Client: The target is a glutaredoxin domain-containing protein from Paenibacillus: MENVIVYTSNNCPHCKQVKGYLTEQGIGFEERNIETNDEFAQQVWDMGVRAVPLTIIGEHRILGMNKLQFNKALNPEA
The starting antibody Fv is: VH: QVQLVQSGAEVKKPGASVKVSCKASGYTFTKYMMNWVRQAPGQGLEWMGWINLKKLAADYAQKVQGRVTMTADTSTSTAYMDLRSLRSDDTAVYYCAREFTGKYKIGMDVWGQGTTVTVSS VL: DIVMTQTPLSLSVTPGQPASISCKSSQSFWDFHFFNSLYWYLQKPGQPPQLLIYEVSNRASGVPDRFSGSGSGTDFTLKISRVEAEDVGIYYCMQMVFPPYTFGQGTKVEIK

Consultant: Every binding verdict here, like every structure, is a computed prediction rather than a measurement.

Client: Numbering each chain sequentially, with H: for heavy, L: for light and no prefix for the target, does L:Ser37→His in CDR-L1 leave binding intact?

Consultant: No, it impairs predicted binding. Serine rests against Arg50; histidine keeps that contact and adds a hydrogen bond to its backbone, so the contacts don't explain the loss.

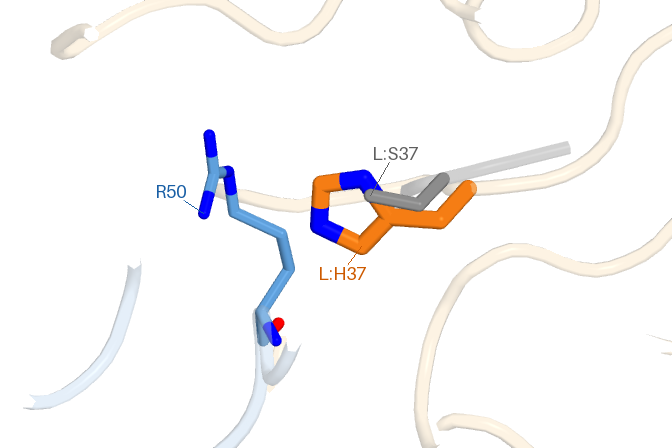
L:Ser37→His beside Arg50, with the old side chain gray, the new one orange and target residues blue. In every panel, a dashed line is a polar contact in that particular model; the text follows the consensus of the predictions, so the two can differ.

Client: How do H:Asp59→Ser, L:Phe35→Leu and L:Phe98→Tyr look together?

Consultant: Poor; modelled binding deteriorates. In CDR-L1, leucine gives up the ring's packing against Ile34, Arg50 and Ala51. The CDR-L3 tyrosine still meets Val49 and Leu63 and now hydrogen-bonds to the Arg61 backbone, while the CDR-H2 serine loses only a faint touch on Arg61. The lost ring is a plausible cause, though not isolated.

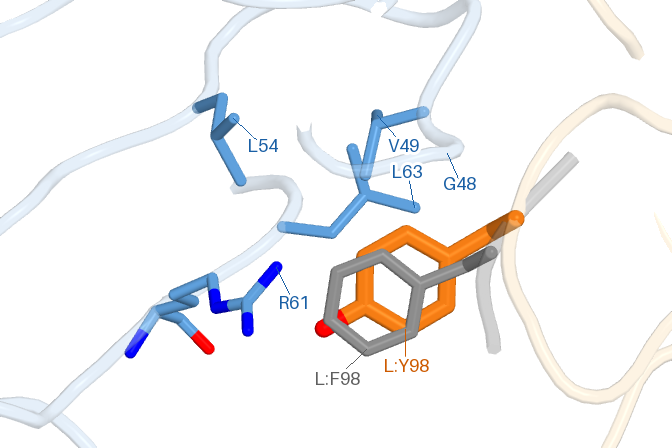
L:Phe98→Tyr with Val49, Arg61 and Leu63.

Client: What is the net effect of L:Pro99→Phe in CDR-L3?

Consultant: A large net loss in predicted binding. Either residue lies against Gly48, but heavy-chain contacts rearrange: H:Met33 leaves Asp46, H:Trp50 leaves Met47 and H:Lys103 leaves Trp45. Compact, rigid proline may let both chains seat together.

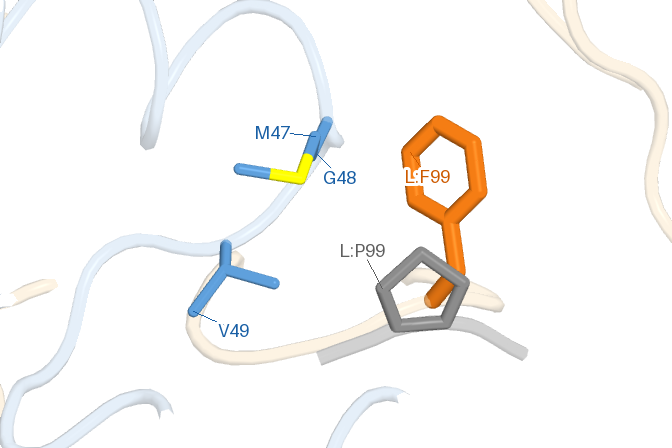
L:Pro99→Phe near Met47, Gly48 and Val49.

Client: What consequence does L:His33→Asn in CDR-L1 have?

Consultant: Essentially none; computed binding is about the same. Asparagine trades histidine's contacts with Asn11 and Cys12 for a hydrogen bond to Ser9, and the backbone pairing with Val52 survives. Histidine seems dispensable, but the starting sequence remains the working design.

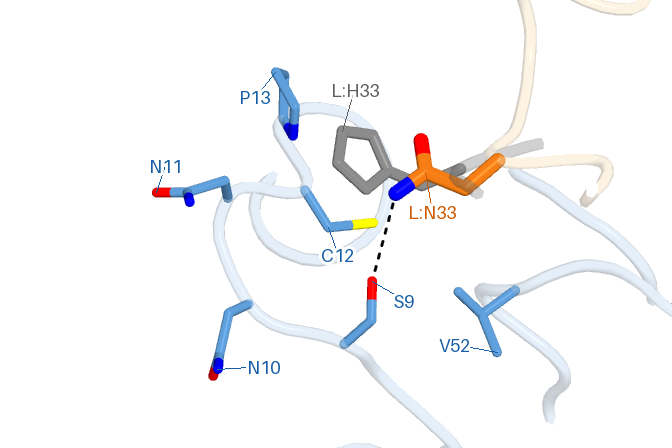
L:His33→Asn among Ser9, Asn11, Cys12 and Val52.

Client: What's the verdict on L:Phe98→Leu?

Consultant: Unfavorable: weaker predicted binding. Phenylalanine spans Val49, Arg61 and Leu63, whereas leucine reaches only Leu63. Hydrophobic character alone is apparently not enough for this patch.

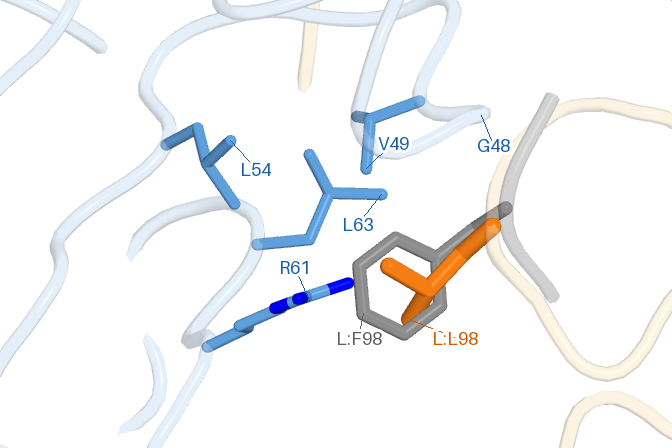
L:Phe98→Leu with Val49, Arg61 and Leu63.

Client: Does combining L:Phe29→Leu, L:His33→Asn and L:Ser37→His leave binding intact?

Consultant: No, this mutant is expected to bind less well. Neither residue at L:29 engages the target, and L:His37 still lies against Arg50. This time, however, the asparagine has no lasting contact, and H:Thr101 loses its backbone hydrogen bond to Gln42. A change tolerated alone can sit differently in company.

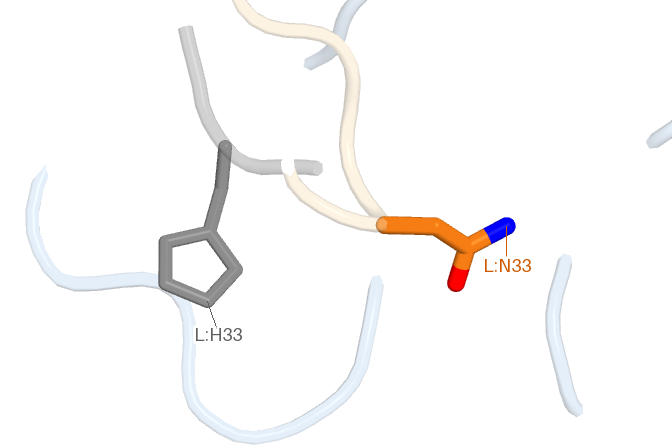
L:His33→Asn, with the old binder overlaid on the new pose.

Client: How does L:Phe98→Ser look?

Consultant: Poor; predicted binding deteriorates. Small, polar serine only grazes Gly48, Val49 and Leu63, probably leaving exposed the nonpolar surface that the ring covers.

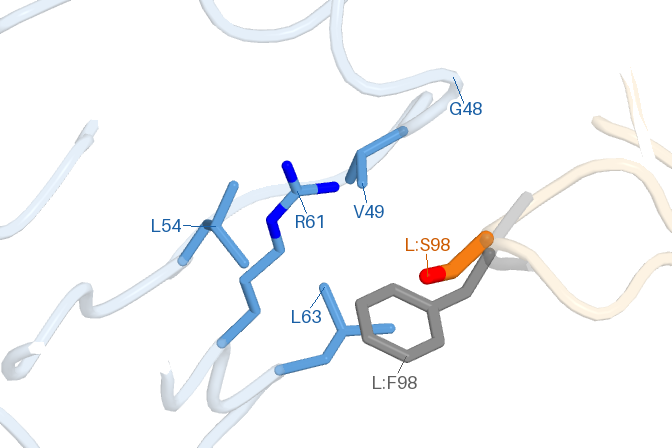
L:Phe98→Ser with Gly48, Val49, Arg61 and Leu63.

Client: What is the net effect of giving the working design H:Thr101→Tyr, L:Ser37→Tyr and L:Phe98→Val?

Consultant: A large net loss in modelled binding. In CDR-H3, tyrosine exchanges the backbone bond to Gln42 for hydrogen bonding and packing with Asp46, which H:Met33 no longer touches. L:Tyr37 stays against Arg50, and valine retains only Leu63. The blame cannot be apportioned, although both light-chain positions are sensitive when changed alone.

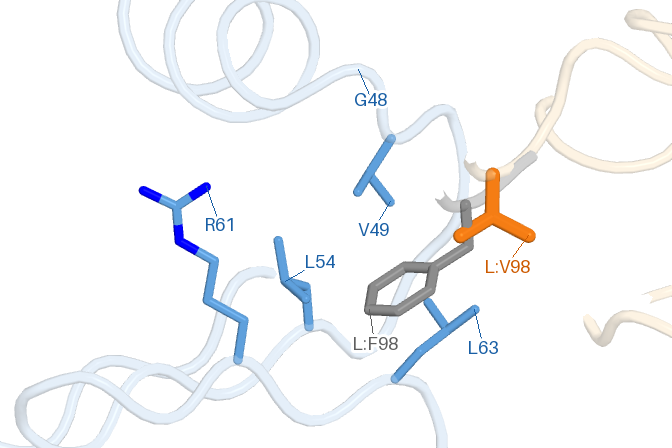
L:Phe98→Val with Val49, Arg61 and Leu63.

Client: What consequence do L:Phe34→Ser, L:Ser37→Gln and L:Pro99→Ile have?

Consultant: Predicted binding becomes much weaker. L:34 makes no stable contact either way, and glutamine stays on Arg50. Isoleucine gains a backbone hydrogen bond with Gly48, but L:Tyr101 loses its hold on that glycine and L:Phe98 leaves Arg61. This again suggests that proline organizes CDR-L3.

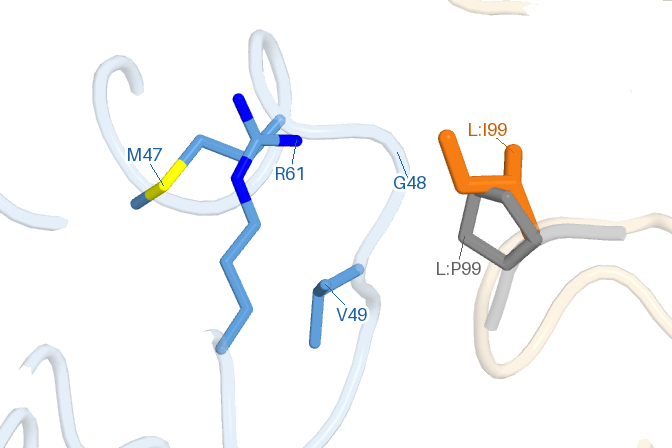
L:Pro99→Ile near Gly48, Val49 and Arg61.

Client: What's the verdict on H:Lys54→Arg, H:Glu99→Asp and L:His33→Arg?

Consultant: Favorable: stronger predicted binding, and this mutant becomes the working design. Where lysine has no steady partner, the CDR-H2 arginine lies against Gln42 and forms a salt bridge with Asp46 on the target's helix. Neither acid at H:99 holds the target, and L:Arg33 merely brushes the area where histidine makes hydrogen bonds. Arginine's guanidinium pairs well with a carboxylate, making H:Arg54 the likeliest contributor, but no mutant isolates it.

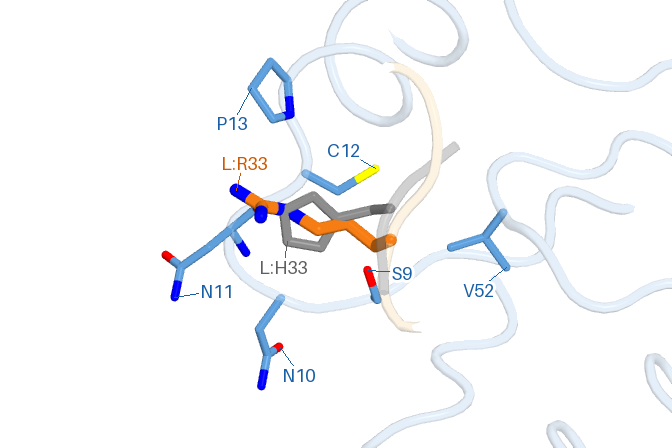
L:His33→Arg among Ser9, Asn10, Asn11 and Val52.

Client: Does H:Met33→Phe in CDR-H1 leave binding intact?

Consultant: Yes, and it is predicted to improve it, so the change joins the working design. Phenylalanine keeps methionine's contact with Asp46 and extends to Gly48. Glycine leaves its backbone accessible, which plausibly suits a flat ring.

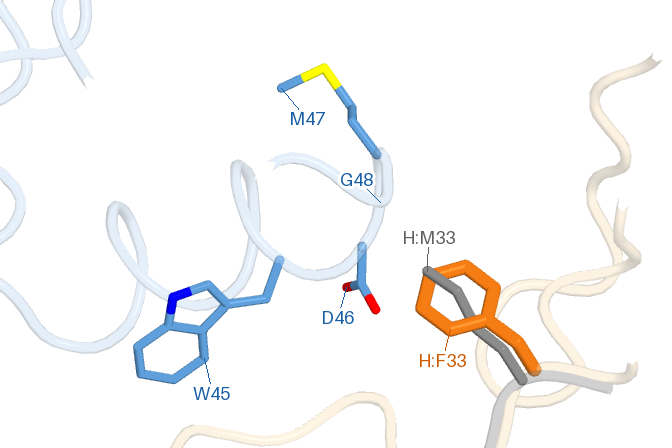
H:Met33→Phe beside Asp46 and Gly48.

Client: How do H:Arg54→Lys, H:Tyr104→Ser and L:Phe35→Leu look?

Consultant: Very poor; computed binding deteriorates sharply. Lysine forfeits the Gln42 contact and the Asp46 salt bridge, and H:Asn52 also loses a hydrogen bond to Asp46. Leucine lets go of Ile34 and Arg50, while serine sheds only a glancing touch on Arg50. Losses on both chains probably add up.

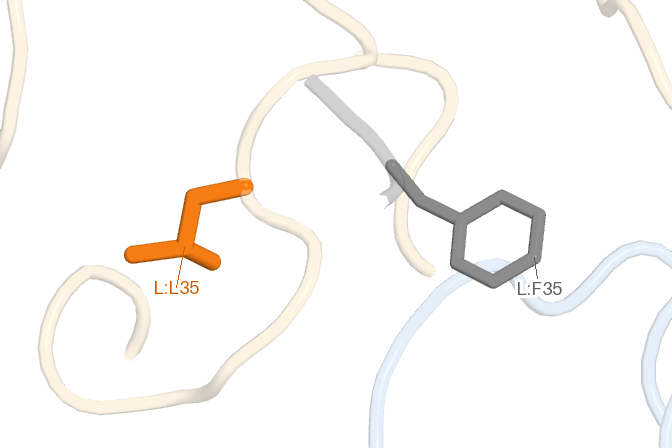
L:Phe35→Leu, with the old binder overlaid on the new pose.

Client: What is the net effect of H:Phe33→Gly, H:Lys55→Arg and H:Thr101→Ser?

Consultant: A large net loss in predicted binding. Glycine removes the packing against Asp46 and Gly48, and the backbone bond to Gln42 disappears with serine. Arginine simply rests on Asp46 as lysine does, so I suspect the other two changes.

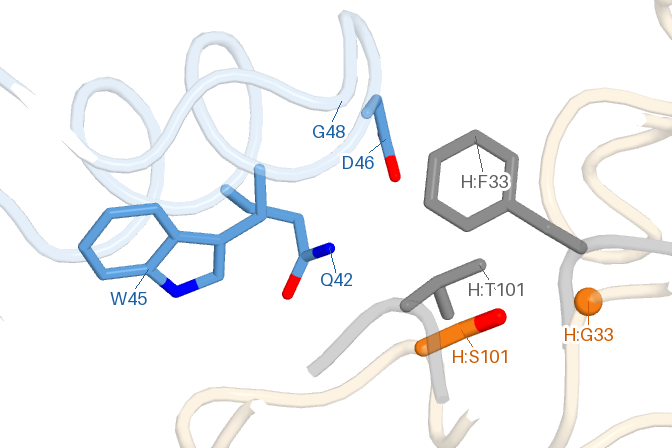
H:Thr101→Ser and H:Phe33→Gly with Gln42, Trp45, Asp46 and Gly48.

Client: What consequence does H:Lys103→Pro in CDR-H3 have?

Consultant: Modelled binding becomes weaker. Lysine lies against Trp45 while its backbone hydrogen-bonds to Arg50; proline hardly reaches either. Its short ring likely lacks the reach and restricts the loop's backbone.

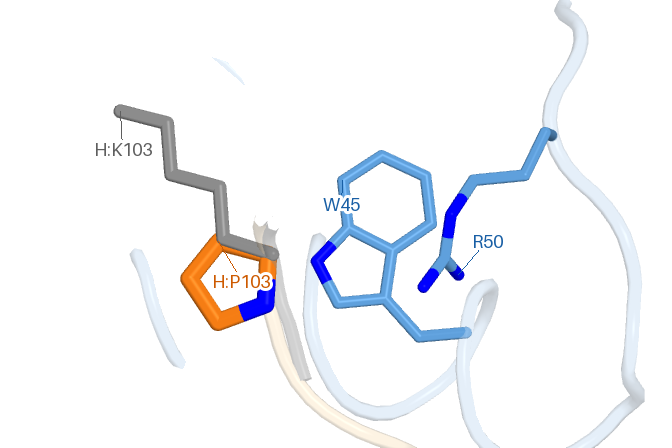
H:Lys103→Pro beside Trp45 and Arg50.

Client: What's the verdict on H:Thr101→Ile, H:Lys105→Asn and L:Phe35→Leu?

Consultant: Unfavorable: much weaker predicted binding. Asparagine removes a positive charge beside Arg50, which gains a salt bridge with H:Asp99 but loses its bonds to the backbones of H:Gly102 and H:Lys103. Isoleucine swaps the Gln42 bond for packing against Trp45, Gly48 and Arg50, and leucine touches Ala51 instead of Ile34 and Arg50. Better charge pairing apparently cannot offset the rearrangement.

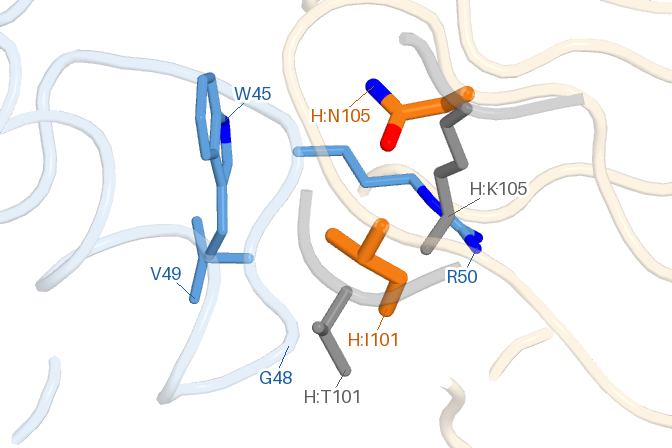
H:Thr101→Ile and H:Lys105→Asn near Trp45, Gly48 and Arg50, with the old binder overlaid on the new pose.

Client: Which design comes out best?

Consultant: The one carrying H:Met33→Phe, H:Lys54→Arg, H:Glu99→Asp and L:His33→Arg. It is predicted to bind far better than the start, with a confidently modelled interface: VH: QVQLVQSGAEVKKPGASVKVSCKASGYTFTKYFMNWVRQAPGQGLEWMGWINLRKLAADYAQKVQGRVTMTADTSTSTAYMDLRSLRSDDTAVYYCARDFTGKYKIGMDVWGQGTTVTVSS VL: DIVMTQTPLSLSVTPGQPASISCKSSQSFWDFRFFNSLYWYLQKPGQPPQLLIYEVSNRASGVPDRFSGSGSGTDFTLKISRVEAEDVGIYYCMQMVFPPYTFGQGTKVEIK

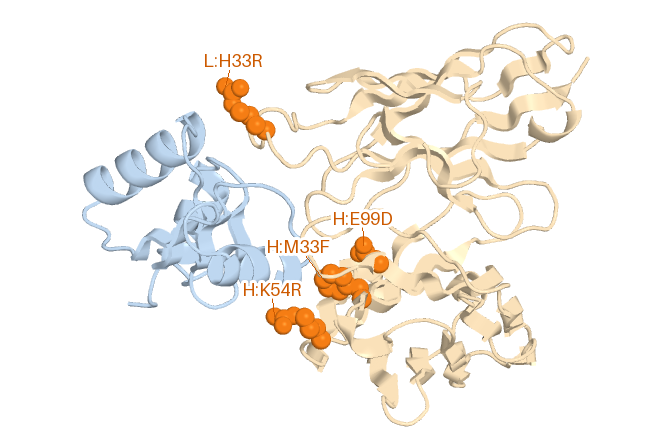
The final complex, with the target pale blue, the binder pale orange and side chains that differ from the start as orange spheres.

Client: So what does this target want from a binder?

Consultant: The predictions favor a close fit from Gln42 through Arg50: an aromatic ring at H:33 over Asp46 and Gly48, probably arginine at H:54 to pair with Asp46, and a long side chain such as H:Lys103 against Trp45. They also favor preserving the backbone bonds from H:101–103 to Gln42 and Arg50.

On the light chain, they favor L:Phe98 across Val49, Arg61 and Leu63, L:Pro99 against Gly48, and small serine at L:37. L:Phe35 against Ile34 and Arg50 looks worth keeping, though that evidence comes only from combined changes, while L:33 is more permissive. They argue against shrinking the contacting rings, enlarging L:37 or L:99, and putting proline at H:103. An extra hydrogen bond or salt bridge does not by itself make a better design.